# A nanobody against a SUMO-like protein from chia

A small ubiquitin-like fold offers a binder no deep pocket. On its strands and loops, charged groups lie among apolar ones, so a partner must cover hydrocarbon without stranding the polar groups it takes out of water. Here the target is the small ubiquitin-related modifier 2-like protein of Salvia hispanica, or possibly one domain of it, and the binder is a nanobody. Nothing here is measured; all structures and outcomes are predictions.

Target sequence: MADAKIEISFKNQAGEQMYVRVKVSTEIKRLLKSYCIQKHLEYGTVDFYLEGIRVPRIGTIGQAGLKDDDIIDVVAPVFGGGPSNPSC

Starting nanobody: EVQLVESGGGVVQPGGSLRLSCAASGSISSFDMMAWYRQAPGKQRELVALILSDGRTASADSVKGRFTISRVNAKDTVYLQMNSLRPEDTALYYCYMGRIFSSTLYRYWGQGTLVTVSS

This is the structural model for those sequences.
């Protein structure tokens, strides 16, 4: 129903969990942006994964199939294996 | 259908090292993301490390500097080098690979390989 709420959490690379209660009608982009604001992150600098699946950035919580007690992994991937280049 | 087979788990003393392997039955160059997850008894499955198709990586801070994810596309294999192992690293480690084709996300999980760190 449009007023139904679920509790989900975000878990960053440090293992910190932030719990959020949201309506299933909430837009996913708003949820992800709100997390970034609270964590002082720039939206677009992190990726979000639910059990290895990239969380979609369009649509609602209910359309994406997020459920109560879901944990979203938040990661900031970097190039770790590239060659060193002193001139760059 | 792609199948993932993990290997390399075992029992090791604290401070020791292990190298996990995840052999895919198909080309890993077609995957957008490859990762290792782990789950200890009574705990939630957690991301350990991931590698993207463009070579970028990320890892949990608890393993940063100790664990390294890598891949060898010619062998269709993803690796997790685990150094300076601690008792809290004890878990069942799962390989994951995902790709998007025609707007559909295809997900593949291995069955897991057990790592036990105890003296």
């Amino acid at each position: 129903m449009a007023d139904a709420k679920i509790e989900i959490s975000f878990k960053n690379q440090a293992g910190e969990q932030m719990y959020v209660r949201v309506k299933v009608s909430t837009e996913i982009k708003r949820l992800l942006k709100s997390y970034c604001i609270q964590k002082h992150l720039e939206y677009g600098t992190v990726d979000f994964y639910l059990e290895g699946i990239r969380v979609p950035r369009i649509g609602t919580i209910g359309q994406a199939g997020l459920k109560d007690d879901d944990i979203i992994d938040v990661v900031a991937p970097v190039f770790g294996g590239g060659p060193s280049n002193p001139s760059c | 259908e792609v199948q993932l087979v993990e290997s390399g788990g075992g029992v090791v003393q604290p401070g020791g090292s292990l190298r996990l392997s995840c052999a895919a039955s198909g080309s890993i160059s077609s995957f957008d993301m490859m990762a290792w997850y782990r789950q200890a008894p009574g705990k939630q499955r957690e991301l350990v490390a991931l590698i993207l198709s463009d070579g970028r990586t990320a890892s949990a801070d608890s393993v940063k500097g100790r664990f390294t994810i890598s891949r060898v596309n010619a062998k269709d294999t993803v690796y997790l080098q685990m150094n300076s192992l601690r008792p809290e690293d004890t878990a069942l480690y799962y390989c994951y690979m995902g790709r998007i084709f025609s707007s559909t996300l295809y997900r593949y999980w291995g069955q897991g390989t057990l790592v036990t760190v105890s003296s």

Numbering is sequential along each chain and follows no antibody scheme. All edits are in the nanobody, and each trial is compared with its parent, the best design so far.

## Trial 1

L50K, L52V and R56N in CDR2 accompany Y96E in CDR3. The starting design has no reliable pose, so the old residues have no assignable contacts. Predicted affinity decreases. The variant also lacks a pose, leaving the loss unexplained.

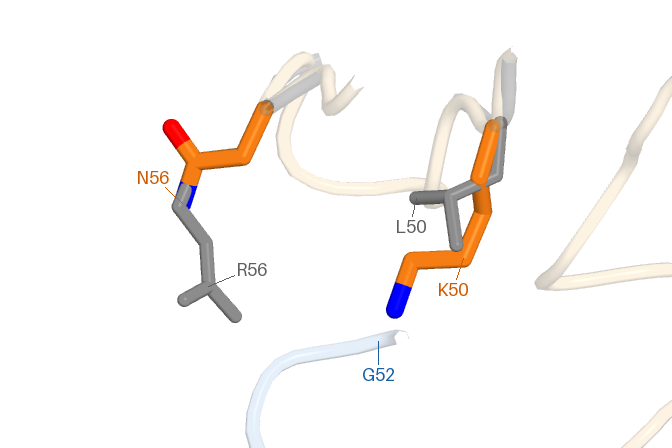
L50K and R56N near target Gly52, with the old binder laid onto the new pose; old side chains are gray, new ones orange and target residues blue. Throughout, dashed lines are the polar contacts of just the one model drawn; the discussion ignores those that don't recur across predictions.

## Trial 2

D54S and T57S remove a charge and a methyl group from CDR2, where contacts remain unknown. The result is a poorer predicted binder, again without a dependable placement to interpret.

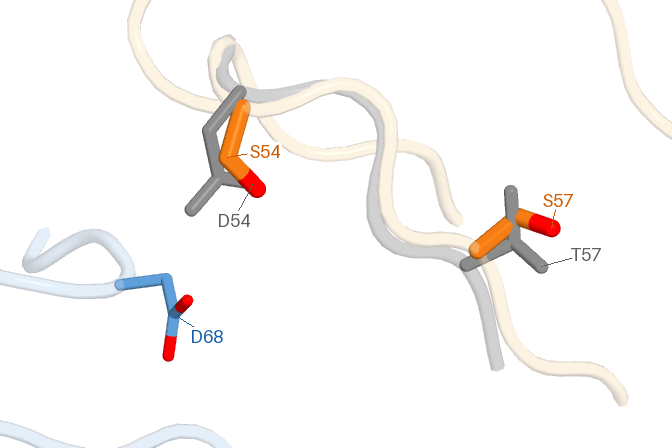
T57S and D54S with target Asp68, the old binder laid onto the new pose.

## Trial 3

L52D puts a carboxylate in CDR2, while Y96F removes a hydroxyl from CDR3; neither old residue has known partners. Predicted affinity decreases, and no settled interface emerges to show why.

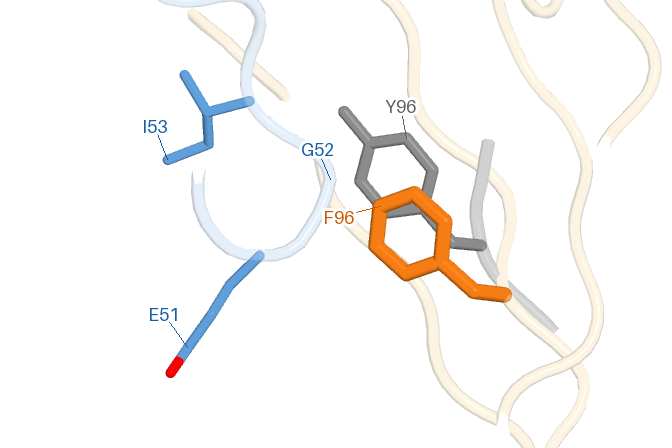
Y96F with target Glu51, Gly52 and Ile53.

## Trial 4

G55N in CDR2 and R107N in CDR3 introduce two amides, at positions with no established contacts. This variant is a better predicted binder and becomes the parent. A pose now appears, with Asn55 grazing target Val78 and Asn107 grazing target Ile53. Such light contacts hardly explain the gain.

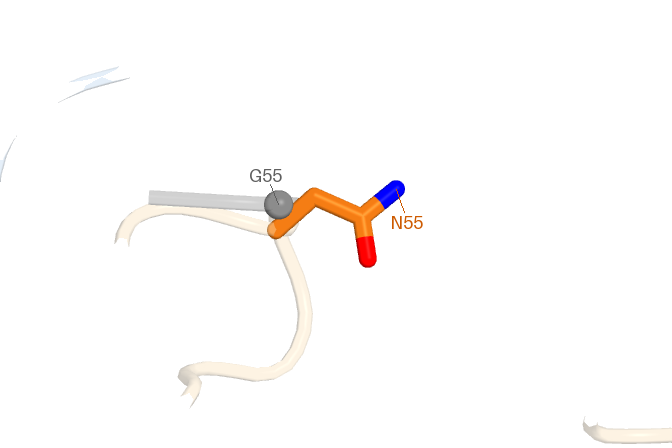
G55N, with no target residue close enough to be drawn.

## Trial 5

T104S alters a CDR3 residue with no lasting target contact, and N107R replaces the asparagine that brushes target Ile53. Predicted affinity decreases sharply. The pose becomes uncertain, and the contacts do not reveal which edit is responsible.

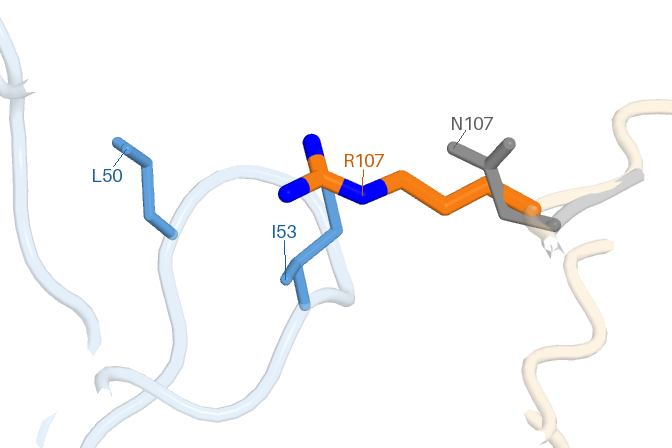
N107R with target Leu50 and Ile53, the variant laid onto the parent's pose.

## Trial 6

L52K is paired with Y96F. Binder Leu52 rests against target Pro77, while Tyr96 lies on target Gly52 and hydrogen-bonds to its backbone. The variant is a much poorer predicted binder, with no reliable pose. A charge may be unwelcome against the apolar proline ring, although the change at 96 could also contribute.

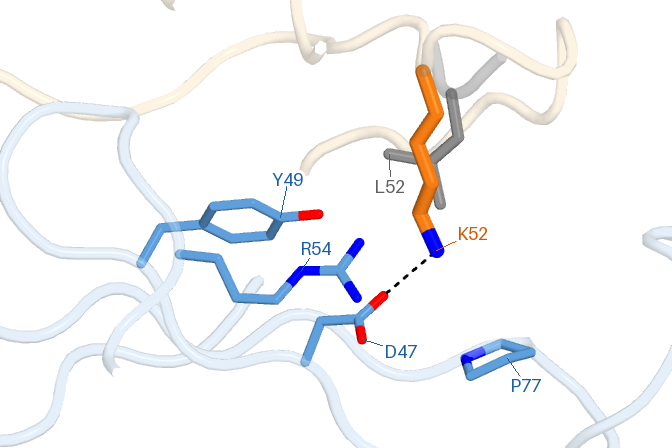
L52K with target Asp47, Tyr49, Arg54 and Pro77.

## Trial 7

L52P and Y96H alter the same contacts with target Pro77 and Gly52. Predicted affinity decreases steeply, and the binder loses its defined placement. Proline has less reach than leucine and constrains the backbone, which may disturb CDR2; its effect cannot be separated from the histidine's.

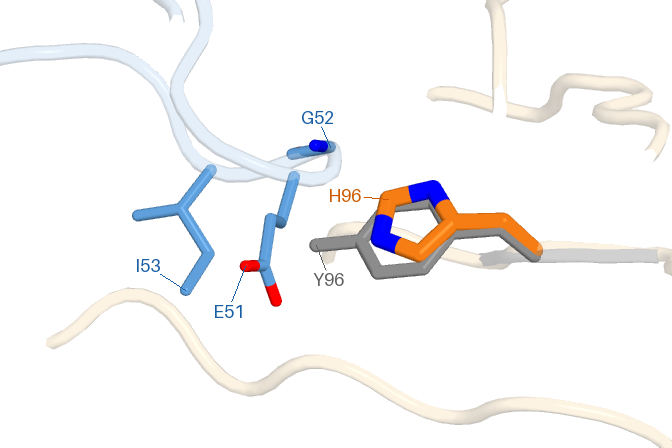
Y96H with target Glu51, Gly52 and Ile53, the variant laid onto the parent's pose.

## Trial 8

L105A shortens a CDR3 side chain lying against target Ile53, and N107R replaces the asparagine that grazes the same residue. The variant is a much better predicted binder, and both edits are carried forward.

Ala105 still meets Ile53. Arg107 hydrogen-bonds to the backbone of target Leu50 and Glu51 and lies against Glu51 and Ile53. Binder Ile100 also reaches Ile53, and Tyr96 gains a hydrogen bond to the Glu51 backbone. Meanwhile, binder Tyr37 leaves target Gly52, and binder Glu46 loses its salt bridge to target Lys11. Since arginine's return accompanied a loss in trial 5, its value seems to depend on context: the smaller alanine may let the loop settle where arginine can reach backbone carbonyls.

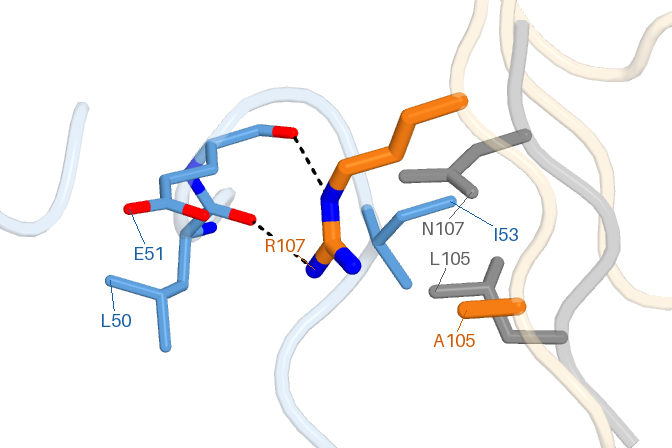
N107R and L105A with target Leu50, Glu51 and Ile53.

## Trial 9

D54E, S59T, Y96W and I100L come together. In the parent, Asp54 brushes target Phe79, the Ser59 backbone bonds to target Gln13, Tyr96 bonds to the target backbone at Glu51 and Gly52, and Ile100 contacts target Ile53. A large decrease in predicted affinity follows, with no trustworthy pose. Tryptophan may be too bulky against the target backbone, but any of the four edits could be at fault.

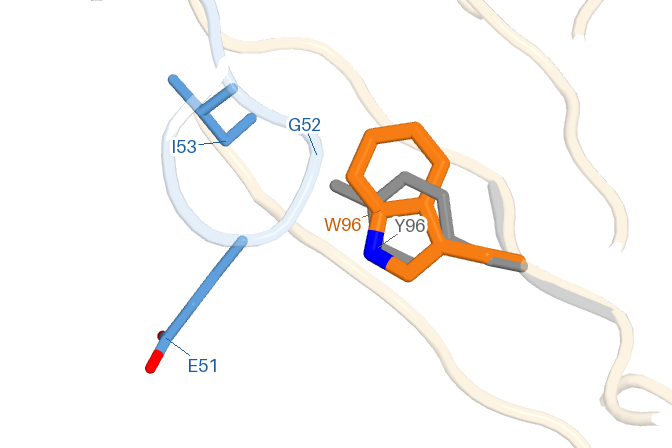
Y96W with target Glu51, Gly52 and Ile53, the variant laid onto the parent's pose.

## Trial 10

L50V shortens the binder leucine covering target Val75, and R107Y replaces the arginine bonded to the backbone of target Leu50 and Glu51. This is a far poorer predicted binder, and its placement is unresolved. Valine may fall short of Val75, and tyrosine cannot reproduce arginine's array of hydrogen-bond donors.

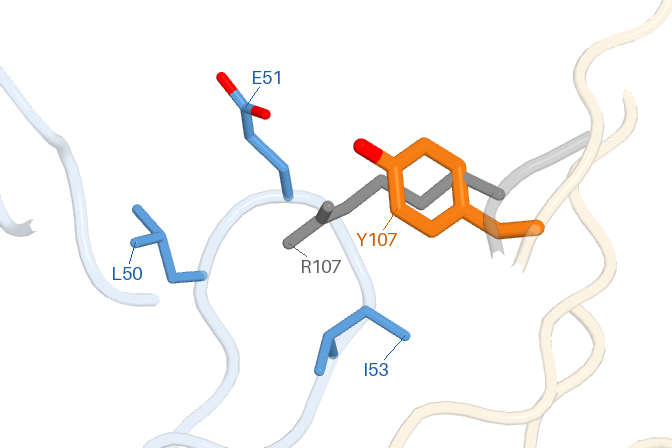
R107Y with target Leu50, Glu51 and Ile53, the variant laid onto the parent's pose.

## Trial 11

N55G is combined with Y96L, S102R and S103R. Asn55 skims target Val78 and Gly80, Tyr96 bonds to the target backbone at Glu51 and Gly52, and neither serine has a stable partner. Predicted affinity increases, and all four edits enter the parent.

Leu96 nestles against Glu51 and Gly52, while Gly55 and the new arginines make no persistent target contact. Binder Tyr37 and Gln44 gain hydrogen bonds to target Asp73 and Gln17, respectively, and binder Leu52 reaches target Tyr49. The hydrogen bonds of Tyr96 thus appear dispensable. Leucine may allow a closer fit, though no edit is tested alone.

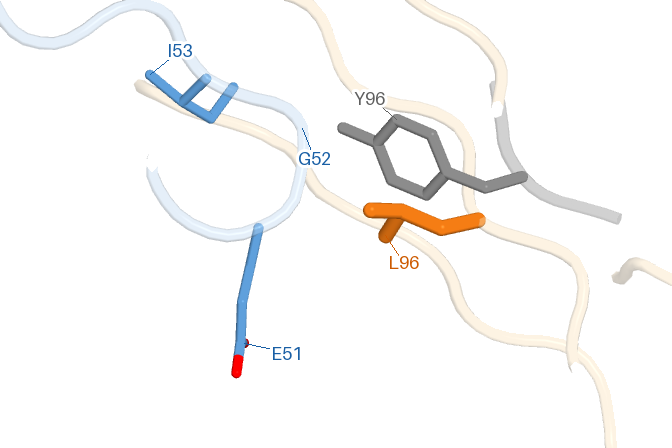
Y96L with target Glu51, Gly52 and Ile53.

## Trial 12

R56D reverses the charge of a CDR2 residue lying along target Pro77, Val78 and Phe79, and A105L enlarges the alanine on target Ile53. Predicted affinity decreases greatly. No reliable pose remains. Aspartate probably covers this apolar stretch poorly and may be repelled by nearby target Asp47, while leucine may crowd CDR3.

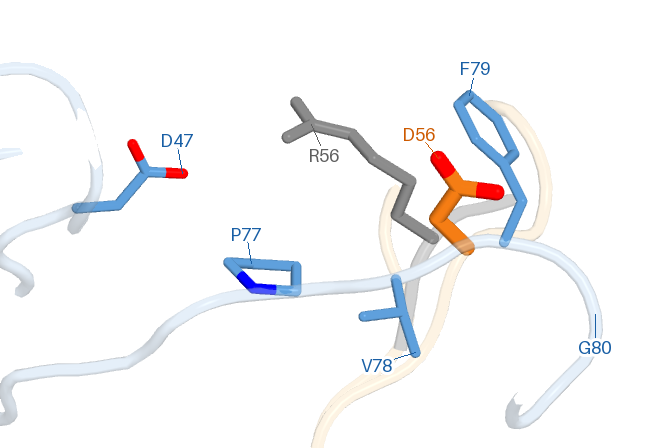
R56D with target Asp47 and Pro77 through Gly80, the variant laid onto the parent's pose.

## Trial 13

R56Y and A105F bring aromatic rings to the positions facing target Pro77 through Phe79 and Ile53. The outcome is a much poorer predicted binder without a settled pose. Added hydrophobic area is apparently not enough; a rigid ring may fit badly at either position.

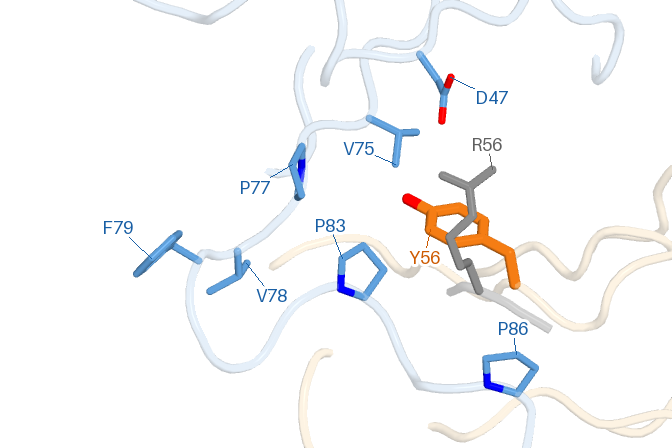
R56Y with target Asp47, Val75, Pro77, Val78 and Phe79, among others.

## Trial 14

R99P replaces a CDR3 residue that grazes target Gly52 and Ile53, and R107I replaces the arginine bonded to target Leu50 and Glu51. Predicted affinity decreases by a wide margin.

Pro99 has no lasting contact, and Ile107 keeps only Ile53. Binder Leu96 leaves target Glu51, Ile100 leaves target Ile53, and Gln44 loses its bond to target Gln17. A new salt bridge from binder Asp32 to target Arg54 and a contact from binder Leu50 to target Tyr49 do not compensate. Losing arginine's hydrogen bonds probably loosens CDR3, and proline may also distort it.

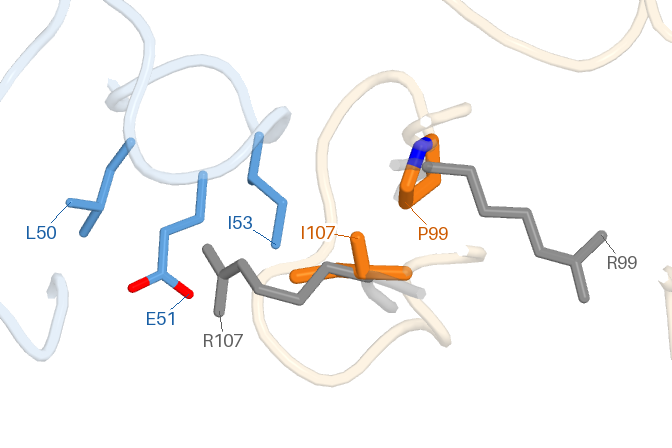
R107I and R99P with target Leu50, Glu51 and Ile53.

## Trial 15

R56K alters the residue along target Pro77, Val78 and Phe79, and S59A alters the one whose backbone bonds to target Gln13. Predicted affinity is essentially unchanged, so the parent stays. Lys56 covers the same three residues, and Ala59 keeps the bond. A long, flexible, cationic side chain seems sufficient at 56, and a backbone hydrogen bond needs no serine hydroxyl.

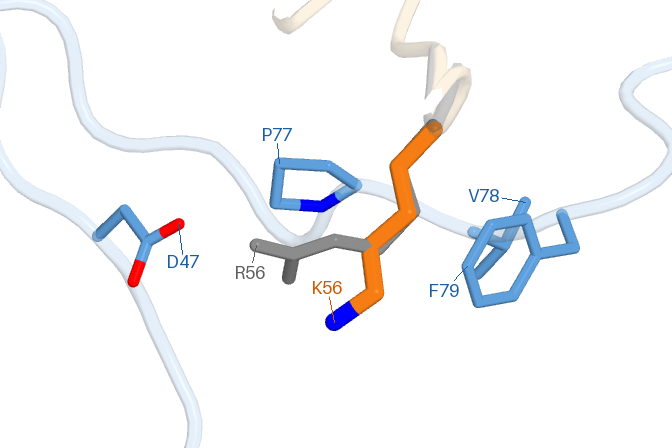
R56K with target Asp47, Pro77, Val78 and Phe79.

## Trial 16

S59R enlarges the residue bonded to target Gln13, and A105L enlarges the one on target Ile53. The variant is a poorer predicted binder. Both contacts survive, but binder Gln44 loses its bond to target Gln17, suggesting that extra bulk shifts the fit. Because Leu105 permits a pose here, the greater loss in trial 12 probably involves Asp56.

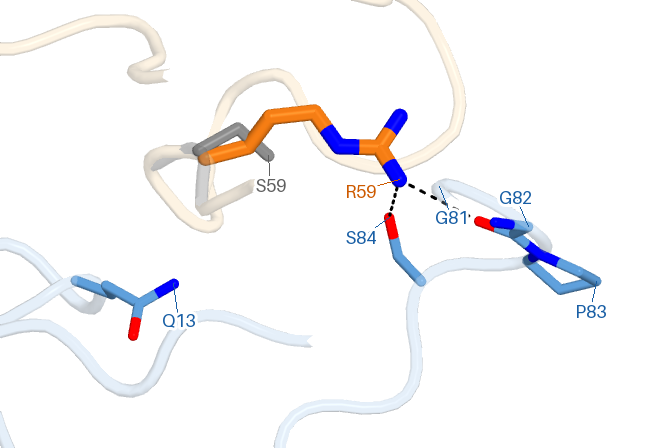
S59R with target Gln13 and Gly81 through Ser84.

## Trial 17

R56V shortens the side chain spanning target Pro77 through Phe79, and Y106L replaces a CDR3 residue in marginal contact with target Ile53. Predicted affinity decreases strongly, and the pose is no longer dependable. Valine may lack the reach and charge shared by arginine and lysine, although Tyr106 could also support its loop.

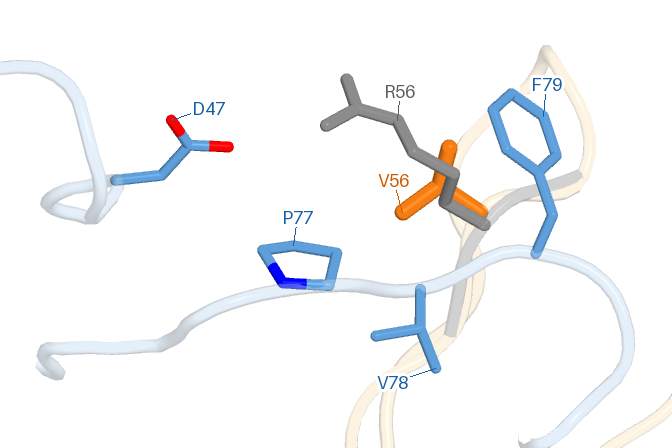
R56V with target Asp47, Pro77, Val78 and Phe79, the variant laid onto the parent's pose.

## What this target wants

The best design comes from trial 11. It is a far better predicted binder than the start and has a confidently modelled interface. Its net edits are Y96L, S102R, S103R and L105A.

Final nanobody: EVQLVESGGGVVQPGGSLRLSCAASGSISSFDMMAWYRQAPGKQRELVALILSDGRTASADSVKGRFTISRVNAKDTVYLQMNSLRPEDTALYYCLMGRIFRRTAYRYWGQGTLVTVSS

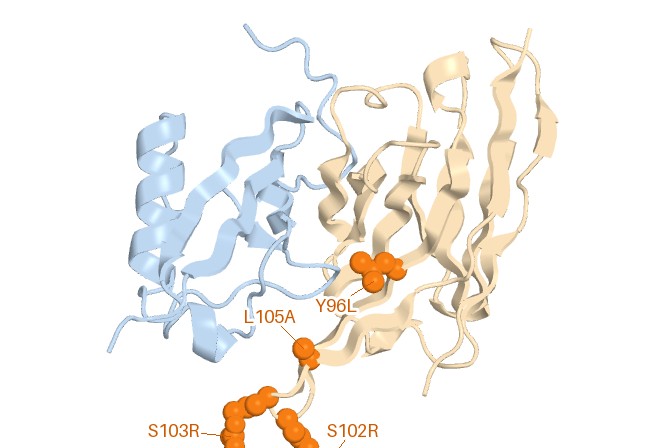
The final complex, with the target pale blue, the binder pale orange and side chains that differ from the start as orange spheres.

Around target Leu50 through Ile53, the predictions favor a CDR3 with compact aliphatic packing from Leu96, Ile100 and a small Ala105, together with Arg107 donating hydrogen bonds to the target backbone.

Along target Val75 through Phe79, they favor a CDR2 with leucines at 50 and 52 and a long cationic residue, arginine or lysine, at 56. Binder Thr57 and Ser59 bond through their backbones to target Val78 and Gln13, and alanine also serves at 59. The nanobody framework supplies polar partners: Tyr37 for target Asp73, Gln44 for target Gln17, Glu46 for target Lys11 and the Asp61 backbone for target Gln13.

Since every trial combines edits, these preferences are inferences. The predictions argue against charges or shorter side chains at binder positions 50 and 52, short, acidic or aromatic residues at 56, large rings at 96, bulk at 105, and replacing Arg107 once it reaches the target backbone.